Scientist: The binder covers a largely hydrophobic surface, edged with arginines, on a STAS/SEC14 domain-containing protein from Reyranella sp. CPCC 100927.

The target sequence is MPIKWSVDHNARLVRVLATGAPTTADYAEMIAAIQAEGTVGYRSIIVSRGLSNVPAGDFAAWAETAAARANTAVSGGQIALVPSSDAGREIGAYFIKRLRGRRPCAVFDNVADALAWLGLPPDTPTDPD

The starting design, a helical minibinder, is SRAEREVERALRRLKRELRVYKRKYDAGKLTKRVKKRFLRAFDRFLDELAKVSQEVKARISKELSDFLAENGIDDDPYLVALIVLGLYIVLN

Co-folded model of the target and the binder:
């Protein structure tokens, strides 16, 4: 399965691991399952090992101006993104700017930095087995 | 409700821009203008989606996911990843 997830209700944490190229059906299954668990307000760690051969979308200039237009409160827990590609980093940067600090969202080069930012122990499992 | 009507309108606009995006992408003729139009529609859609109940969020998110599959937009893994992360953020 090219995308795996788990919900840890004790830690109020959603773990997502995306590998390869998940299909729209794979993503839809994940979203439905996470919604059924009741995860509003949970922290998330989203690790991506895909998109390495996908060119970046060249949306950086738009992302810089989107912050002035976003006026929607998006409450929720921290979102830590750990992409493995320039495309993934660009997507993360777009959402960080769109959220304009109203929801904590950050991109990390490695899982250890993401866990530290989330306030979680360094040995916290991030693989959703 | 008014919020529900607004997100439905935003979804219709997003679907229109996604059809244009897909057509240009397949033809190798994707331009900055087409990308900007898509991003504007997508950004507004996410703003309106954030305002509705979790039940409506789930319904509208499923409708968009079905649209992506039915229209072959999953041929573009960047676009899929962008849209799905946006849906995830608004839903959680």
């Amino acid at each position: 399965m090219p995308i795996k997830w788990s919900v840890d209700h004790n830690a109020r944490l959603v773990r997502v691991l995306a590998t390869g190229a998940p299909t729209t059906a794979d993503y839809a299954e994940m979203i439905a399952a996470i919604q059924a668990e009741g995860t509003v307000g949970y922290r998330s760690i989203i690790v991506s090992r895909g998109l390495s051969n996908v060119p970046a979308g060249d949306f950086a200039a738009w992302a810089e101006t989107a912050a002035a237009r976003a006026n929607t409160a998006v409450s929720g827990g921290q979102i830590a993104l750990v992409p493995s590609s320039d495309a993934g980093r660009e997507i993360g940067a777009y959402f960080i700017k769109r959220l304009r600090g109203r929801r904590p969202c950050a991109v990390f080069d490695n899982v250890a930095d993401a866990l530290a930012w989330l306030g979680l122990p360094p040995d916290t499992p991030t693989d959703p087995d | 409700s008014r919020a529900e009507r607004e997100v439905e309108r935003a979804l219709r606009r997003l679907k229109r821009e996604l059809r244009v995006y897909k057509r240009k992408y397949d033809a190798g003729k994707l331009t900055k203008r087409v990308k900007k139009r898509f991003l504007r529609a997508f950004d507004r859609f996410l703003d309106e989606l954030a305002k509705v109940s979790q039940e409506v969020k789930a319904r509208i998110s499923k409708e968009l996911s079905d649209f992506l599959a039915e229209n072959g937009i999953d041929d573009d893994p960047y676009l899929v990843a962008l849209i799905v992360l946006g849906l995830y953020i608004v839903l959680n």

Colleague: Its second and fourth helices make most of the contacts. All structures and effects here are computed, by comparing predicted interfaces, and none is measured.

Scientist: Tell me whether D74K/I89L affects how the binder binds the target.

Colleague: It seems to: predicted binding weakens sharply. The binder's loop residue Asp74 rests on target Thr24, which lysine only grazes. Leu89 keeps isoleucine's contacts with target Ile79, Phe95 and Arg103, but binder Phe42 loses Phe95. Neither replacement can be singled out.

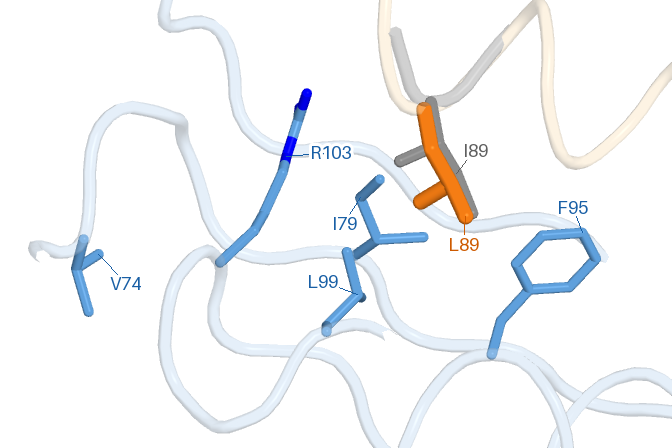
I89L near target Ile79, Phe95 and Arg103, with the old side chain gray, the new one orange and target residues blue. Throughout, dashed lines are the polar contacts of just the one model drawn; the text follows the consensus of the predictions, so the two can differ.

Scientist: True or false: F42W/L46Q makes it a weaker binder.

Colleague: True, it is predicted to become much weaker. In the second helix, Phe42 and Leu46 lie against target Phe95 and Arg98, respectively. The bulkier tryptophan leaves Phe95, and the polar glutamine finds no lasting partner.

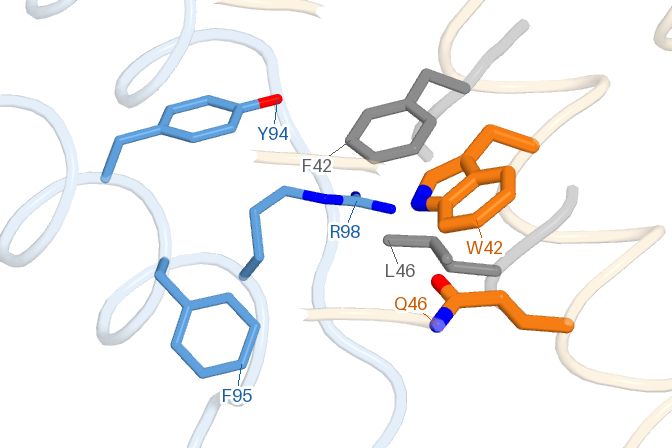
F42W/L46Q near target Tyr94, Phe95 and Arg98.

Scientist: Is L39Y/L91D harmful or helpful?

Colleague: Very harmful, apparently, with no reliable binding arrangement predicted. Binder Leu39 normally sits among target Phe59, Trp62 and Tyr94, and Leu91 against target Gln35. Tyrosine might crowd that aromatic cluster, or aspartate might be a poor substitute for a nonpolar contact.

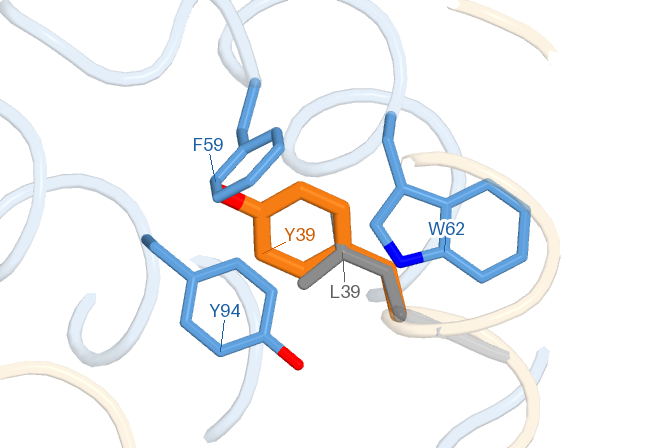
L39Y, overlaid on the baseline pose, near target Phe59, Trp62 and Tyr94.

Scientist: Is the binder improved by Y21F/L46H?

Colleague: It appears not; predicted binding worsens greatly, and the binder's placement becomes uncertain. Tyr21, in its first helix, only brushes target Phe59, while Leu46 leans on target Arg98. Histidine may fit there poorly, but losing the tyrosine hydroxyl could also matter.

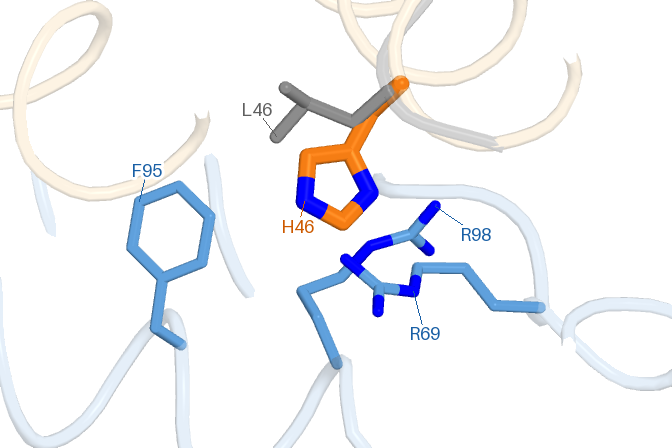
L46H near target Arg69, Phe95 and Arg98.

Scientist: Does L85V affect binding?

Colleague: It seems to: modelled binding weakens. Leu85, in the binder's fourth helix, reaches target Leu81 and Phe95. The shorter valine keeps Phe95 but trades Leu81 for Ile91, suggesting that leucine's reach matters.

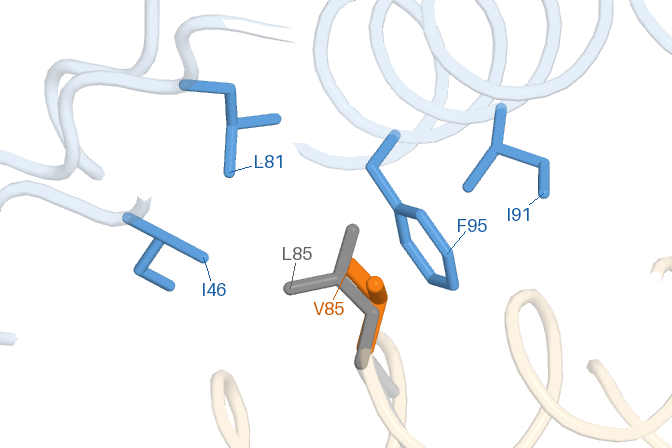
L85V near target Leu81, Ile91 and Phe95.

Scientist: True or false: L46Q alone weakens the binder.

Colleague: True, and the predicted loss is large. Glutamine hydrogen-bonds to target Arg98 but gives up leucine's packing against it. Arginine has a long hydrocarbon stem, and a polar bond may not make up for leaving that uncovered.

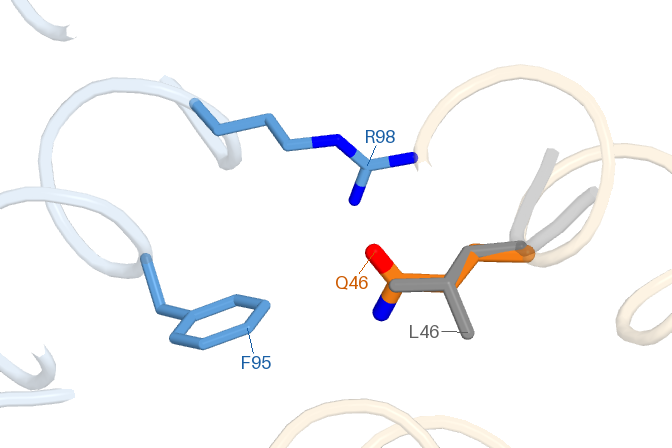
L46Q near target Phe95 and Arg98.

Scientist: Is R40M/L46Q harmful or helpful?

Colleague: Neither, apparently; predicted binding stays near the baseline. Binder Arg40 touches target Trp62, whereas methionine makes no consistent contact. Gln46 now both packs against target Arg98 and hydrogen-bonds to it and Tyr94. R40M thus seems to offset L46Q, perhaps by letting that packing return, though how is unclear.

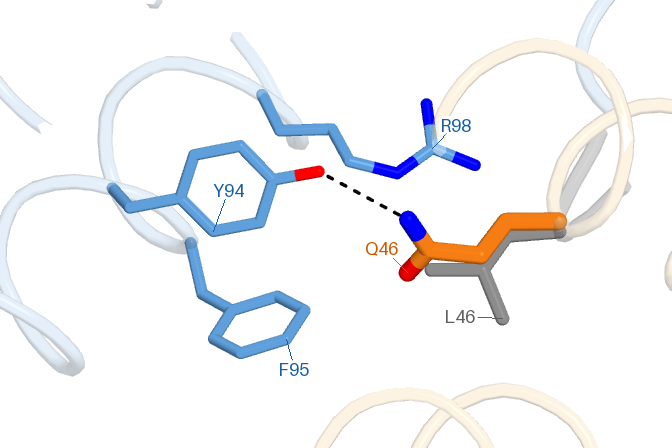
L46Q in the R40M/L46Q candidate, near target Tyr94, Phe95 and Arg98.

Scientist: Is the binder improved by L87F/N92D?

Colleague: It appears not; the prediction is far worse and yields no dependable complex. Binder Leu87 hardly reaches target Ile31, while the terminal Asn92 hydrogen-bonds to target Thr39 and, through its backbone, to Gly41 and Arg103. Aspartate loses the side-chain hydrogen-bond donor and phenylalanine adds bulk; either could be responsible.

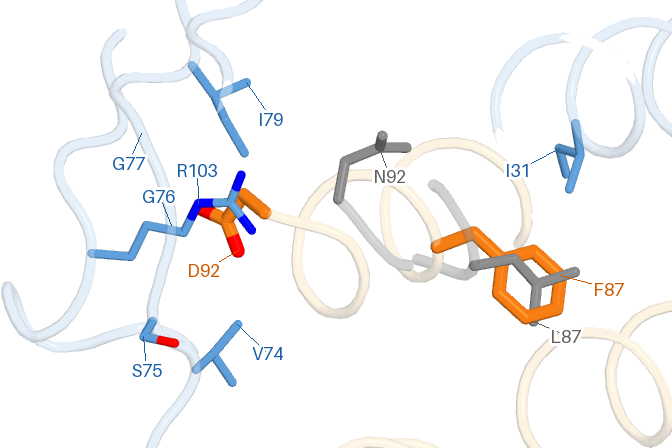
L87F/N92D, overlaid on the baseline pose, near target Ile31, Ile79 and Arg103.

Scientist: Tell me whether L82I/L85A affects binding.

Colleague: It seems to: predicted binding falls steeply. Binder Leu82 nestles among target Phe59, Ile91, Tyr94 and Phe95; isoleucine keeps only Tyr94 and picks up Trp62. Ala85 loses target Leu81, and the binder shifts position. Together they probably spoil the hydrophobic fit.

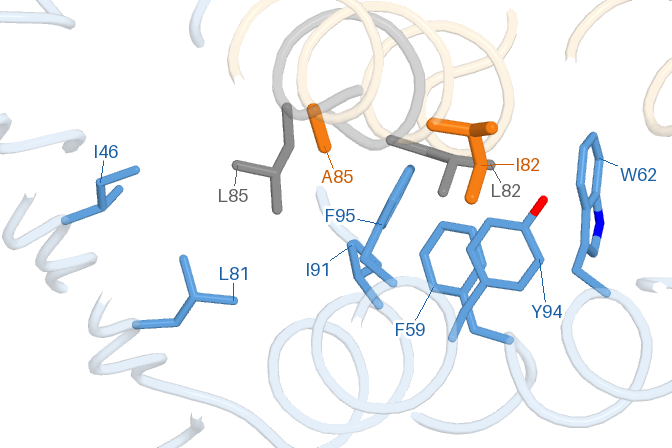
L82I/L85A near target Phe59, Leu81, Ile91, Tyr94 and Phe95.

Scientist: True or false: G86V makes it a weaker binder.

Colleague: True, much weaker in the prediction, with no trustworthy placement. Gly86, in the binder's fourth helix, just skims target Phe95. There may be no room for a branched side chain, and valine is also only a modest helix former.

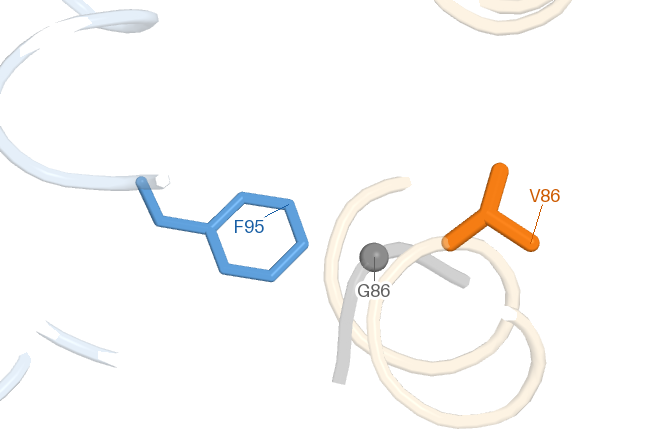
G86V, overlaid on the baseline pose, beside target Phe95.

Scientist: Is V84F harmful or helpful?

Colleague: Helpful, apparently: predicted binding strengthens. Val84, on that same helix, contacts target Tyr27. Phenylalanine keeps that contact and extends to Thr24, Ala28 and Ile31, probably covering surface that valine cannot reach. This candidate becomes the baseline.

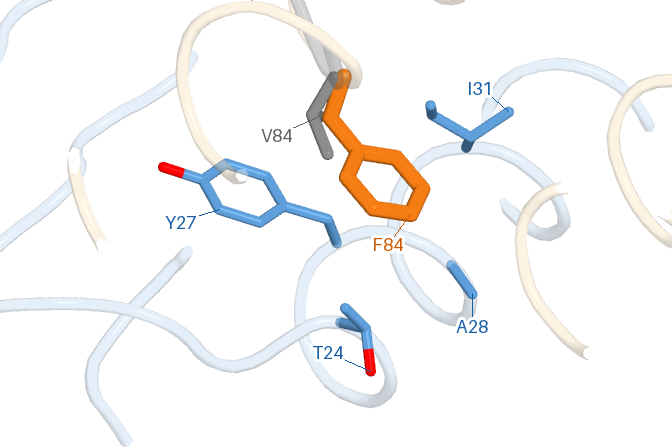
V84F near target Thr24, Tyr27, Ala28 and Ile31.

Scientist: Is the binder improved by K35E?

Colleague: It appears not; predicted binding hardly changes. Lys35, in the second helix, lies on target Phe59 and hydrogen-bonds to the Gly57 backbone. Glutamate instead bonds to target Trp62 but approaches the similarly negative Asp58. The gains and losses may cancel.

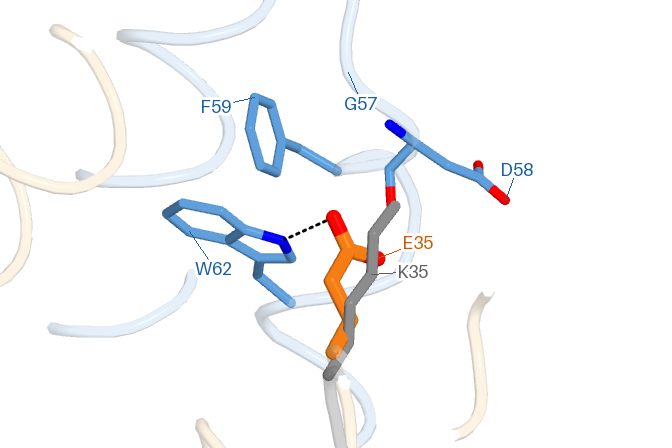
K35E near target Gly57, Asp58, Phe59 and Trp62.

Scientist: Does D74L affect binding?

Colleague: It doesn't appear to in the prediction. In this baseline, binder Asp74 hydrogen-bonds to target Thr24 and its backbone. Leucine keeps only the packing, so those bonds seem dispensable.

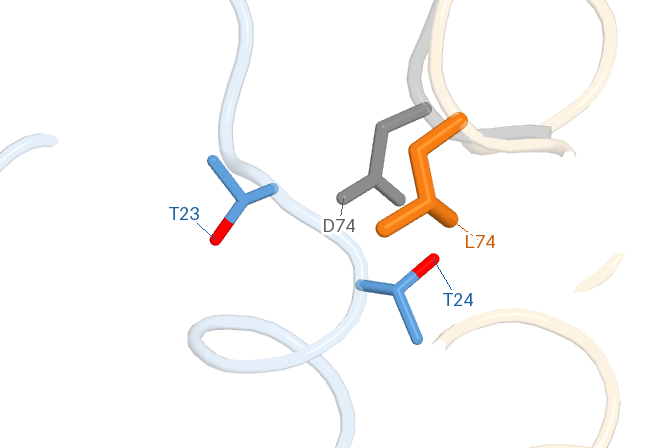
D74L near target Thr23 and Thr24.

Scientist: True or false: D74N weakens the binder.

Colleague: False; its modelled binding barely shifts. Asparagine preserves the hydrogen bonds to target Thr24 and also touches Thr23. The loop evidently does not need a negative charge here.

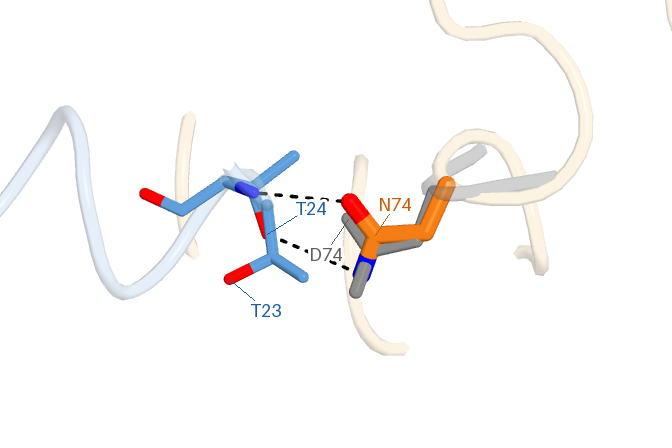
D74N near target Thr23 and Thr24.

Scientist: Is L39I/A58K harmful or helpful?

Colleague: Helpful, apparently, with stronger binding predicted. Ile39 retains leucine's contacts with target Phe59, Trp62 and Tyr94. In the third helix, Lys58 lies against target Gln35, which alanine scarcely reaches, and binder Gln54 and the Leu91 backbone gain hydrogen bonds to Gln35. That may explain the gain, but neither replacement is tested alone. Both join V84F in the baseline.

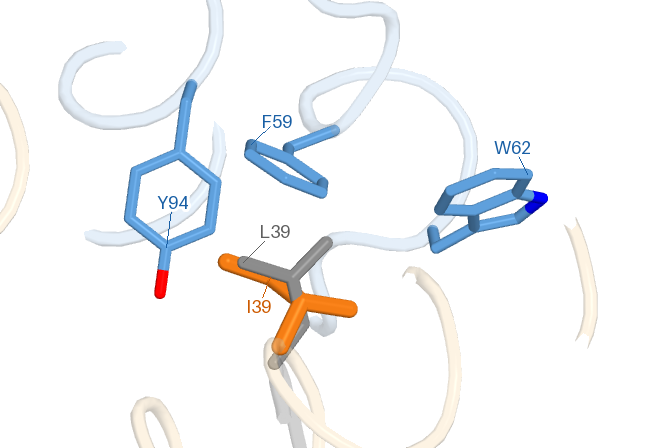
L39I near target Phe59, Trp62 and Tyr94.

Scientist: Is the binder improved by Y88G?

Colleague: It appears not; expected binding worsens greatly. Tyr88, in the fourth helix, fits against target Val14, Ile34, Ser44 and Ile46 and hydrogen-bonds to Ser44. Glycine holds none of these, so the binder probably loses an anchor, and its helix may loosen too.

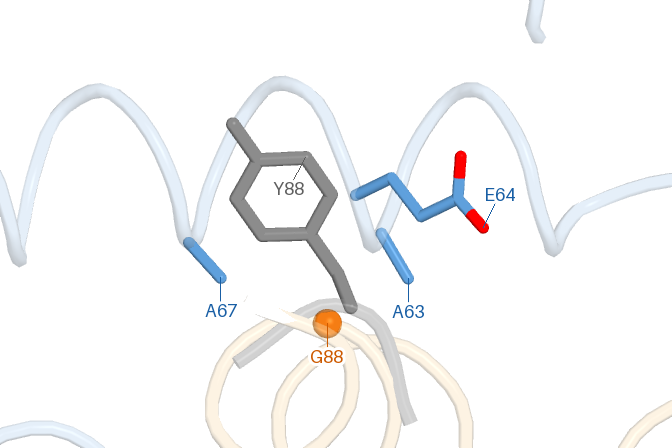
Y88G, with the baseline binder overlaid on the new pose, near target Ala63, Glu64 and Ala67.

Scientist: Tell me whether A81D/N92K affects binding.

Colleague: It seems to: predicted binding drops a long way. Binder Ala81 lightly touches target Tyr27, Leu51 and Ile91. Aspartate hydrogen-bonds to Tyr27 but brings charge into a greasy spot. Lys92 forms new bonds to the target backbone, yet loses asparagine's bond to Gln35 and sits near the positive Arg103. Either charge could be costly.

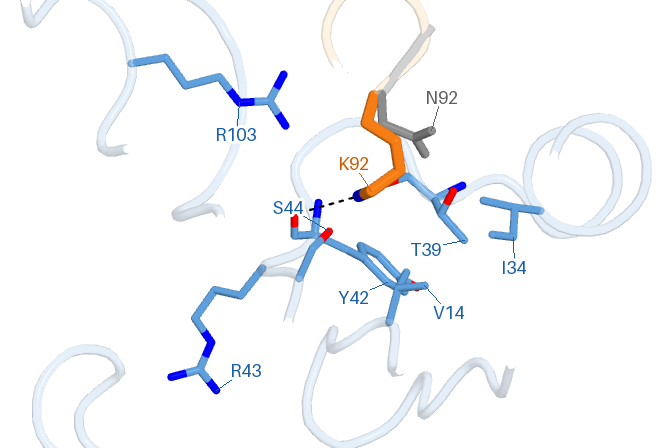
N92K near target Val14, Thr39, Tyr42 and Arg103.

Scientist: True or false: A81W makes it a weaker binder.

Colleague: True, it is predicted to become weaker. Tryptophan packs against target Tyr27, Ile46, Leu51 and Ile91, where alanine makes little contact. The added contacts do not explain the loss, though the ring may be too large to sit comfortably.

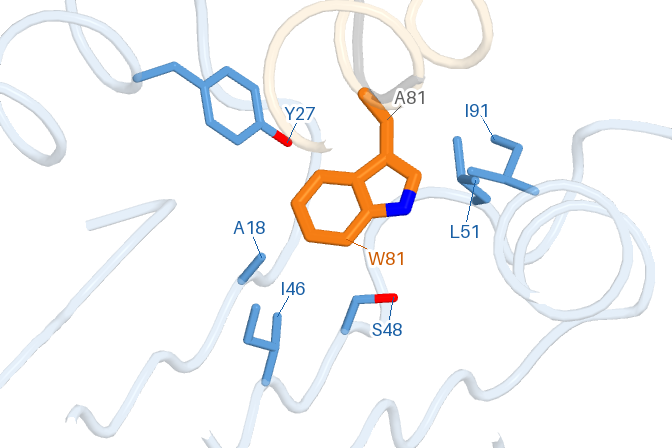
A81W near target Tyr27, Ile46, Leu51 and Ile91.

Scientist: Is V80I harmful or helpful?

Colleague: Neither, apparently, in the prediction. Binder Val80 rests on target Thr24 and Tyr27. Isoleucine keeps Tyr27 and exchanges Thr24 for Thr23, seemingly an even trade, so valine stays.

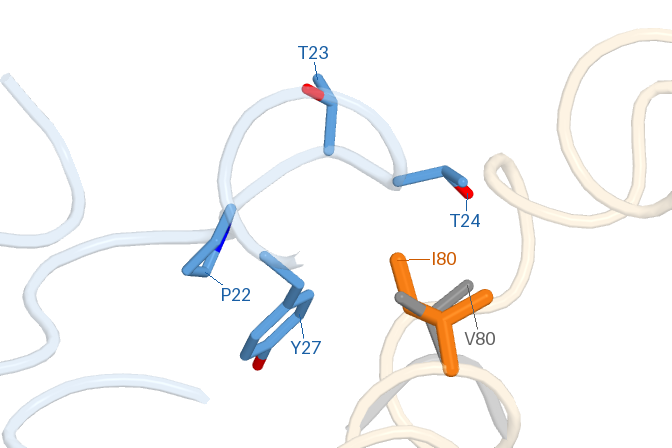
V80I near target Thr23, Thr24 and Tyr27.

Scientist: Which design comes out best overall?

Colleague: The one carrying L39I/A58K/V84F, predicted to bind far better than the starting design, with a confidently modelled interface.

Its sequence is SRAEREVERALRRLKRELRVYKRKYDAGKLTKRVKKRFIRAFDRFLDELAKVSQEVKKRISKELSDFLAENGIDDDPYLVALIFLGLYIVLN

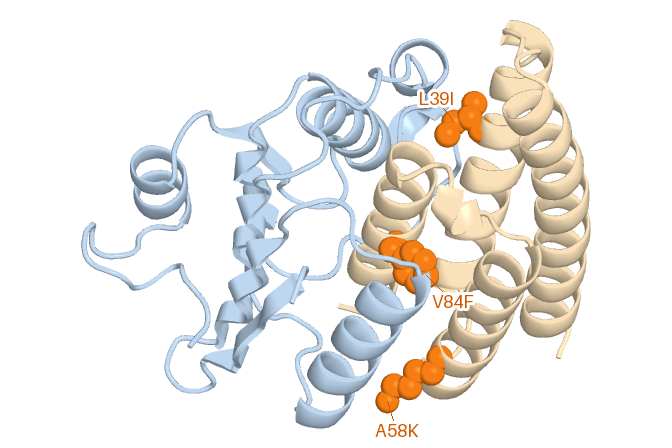
The final complex, with the target pale blue, the binder pale orange and side chains that differ from the start as orange spheres.

Scientist: What does this target want from a binder?

Colleague: The predictions favor a closely fitted hydrophobic fourth helix. That means leucines at binder positions 82 and 85 against target Phe95 and its neighbors, phenylalanine at 84 over target Tyr27, and tyrosine at 88 reaching target Ser44. Between them, small Ala81 and Gly86 fare better than the larger residues tried.

In the second helix, they favor isoleucine or leucine at 39 in the target's aromatic cluster, and a side chain at 46 that packs against target Arg98. The best design also pairs binder Asp43 and Asp47 with target arginines, and surrounds target Gln35 with binder Gln54, Lys58, Leu91 and Asn92, though those contributions are not isolated. Binder positions 35, 74 and 80 tolerate some variation.

The predictions argue against shrinking binder Leu85 or Tyr88 and against enlarging positions 81 or 86. With less certainty, since those replacements come in pairs, they also discourage charged side chains at 81, 91 and 92.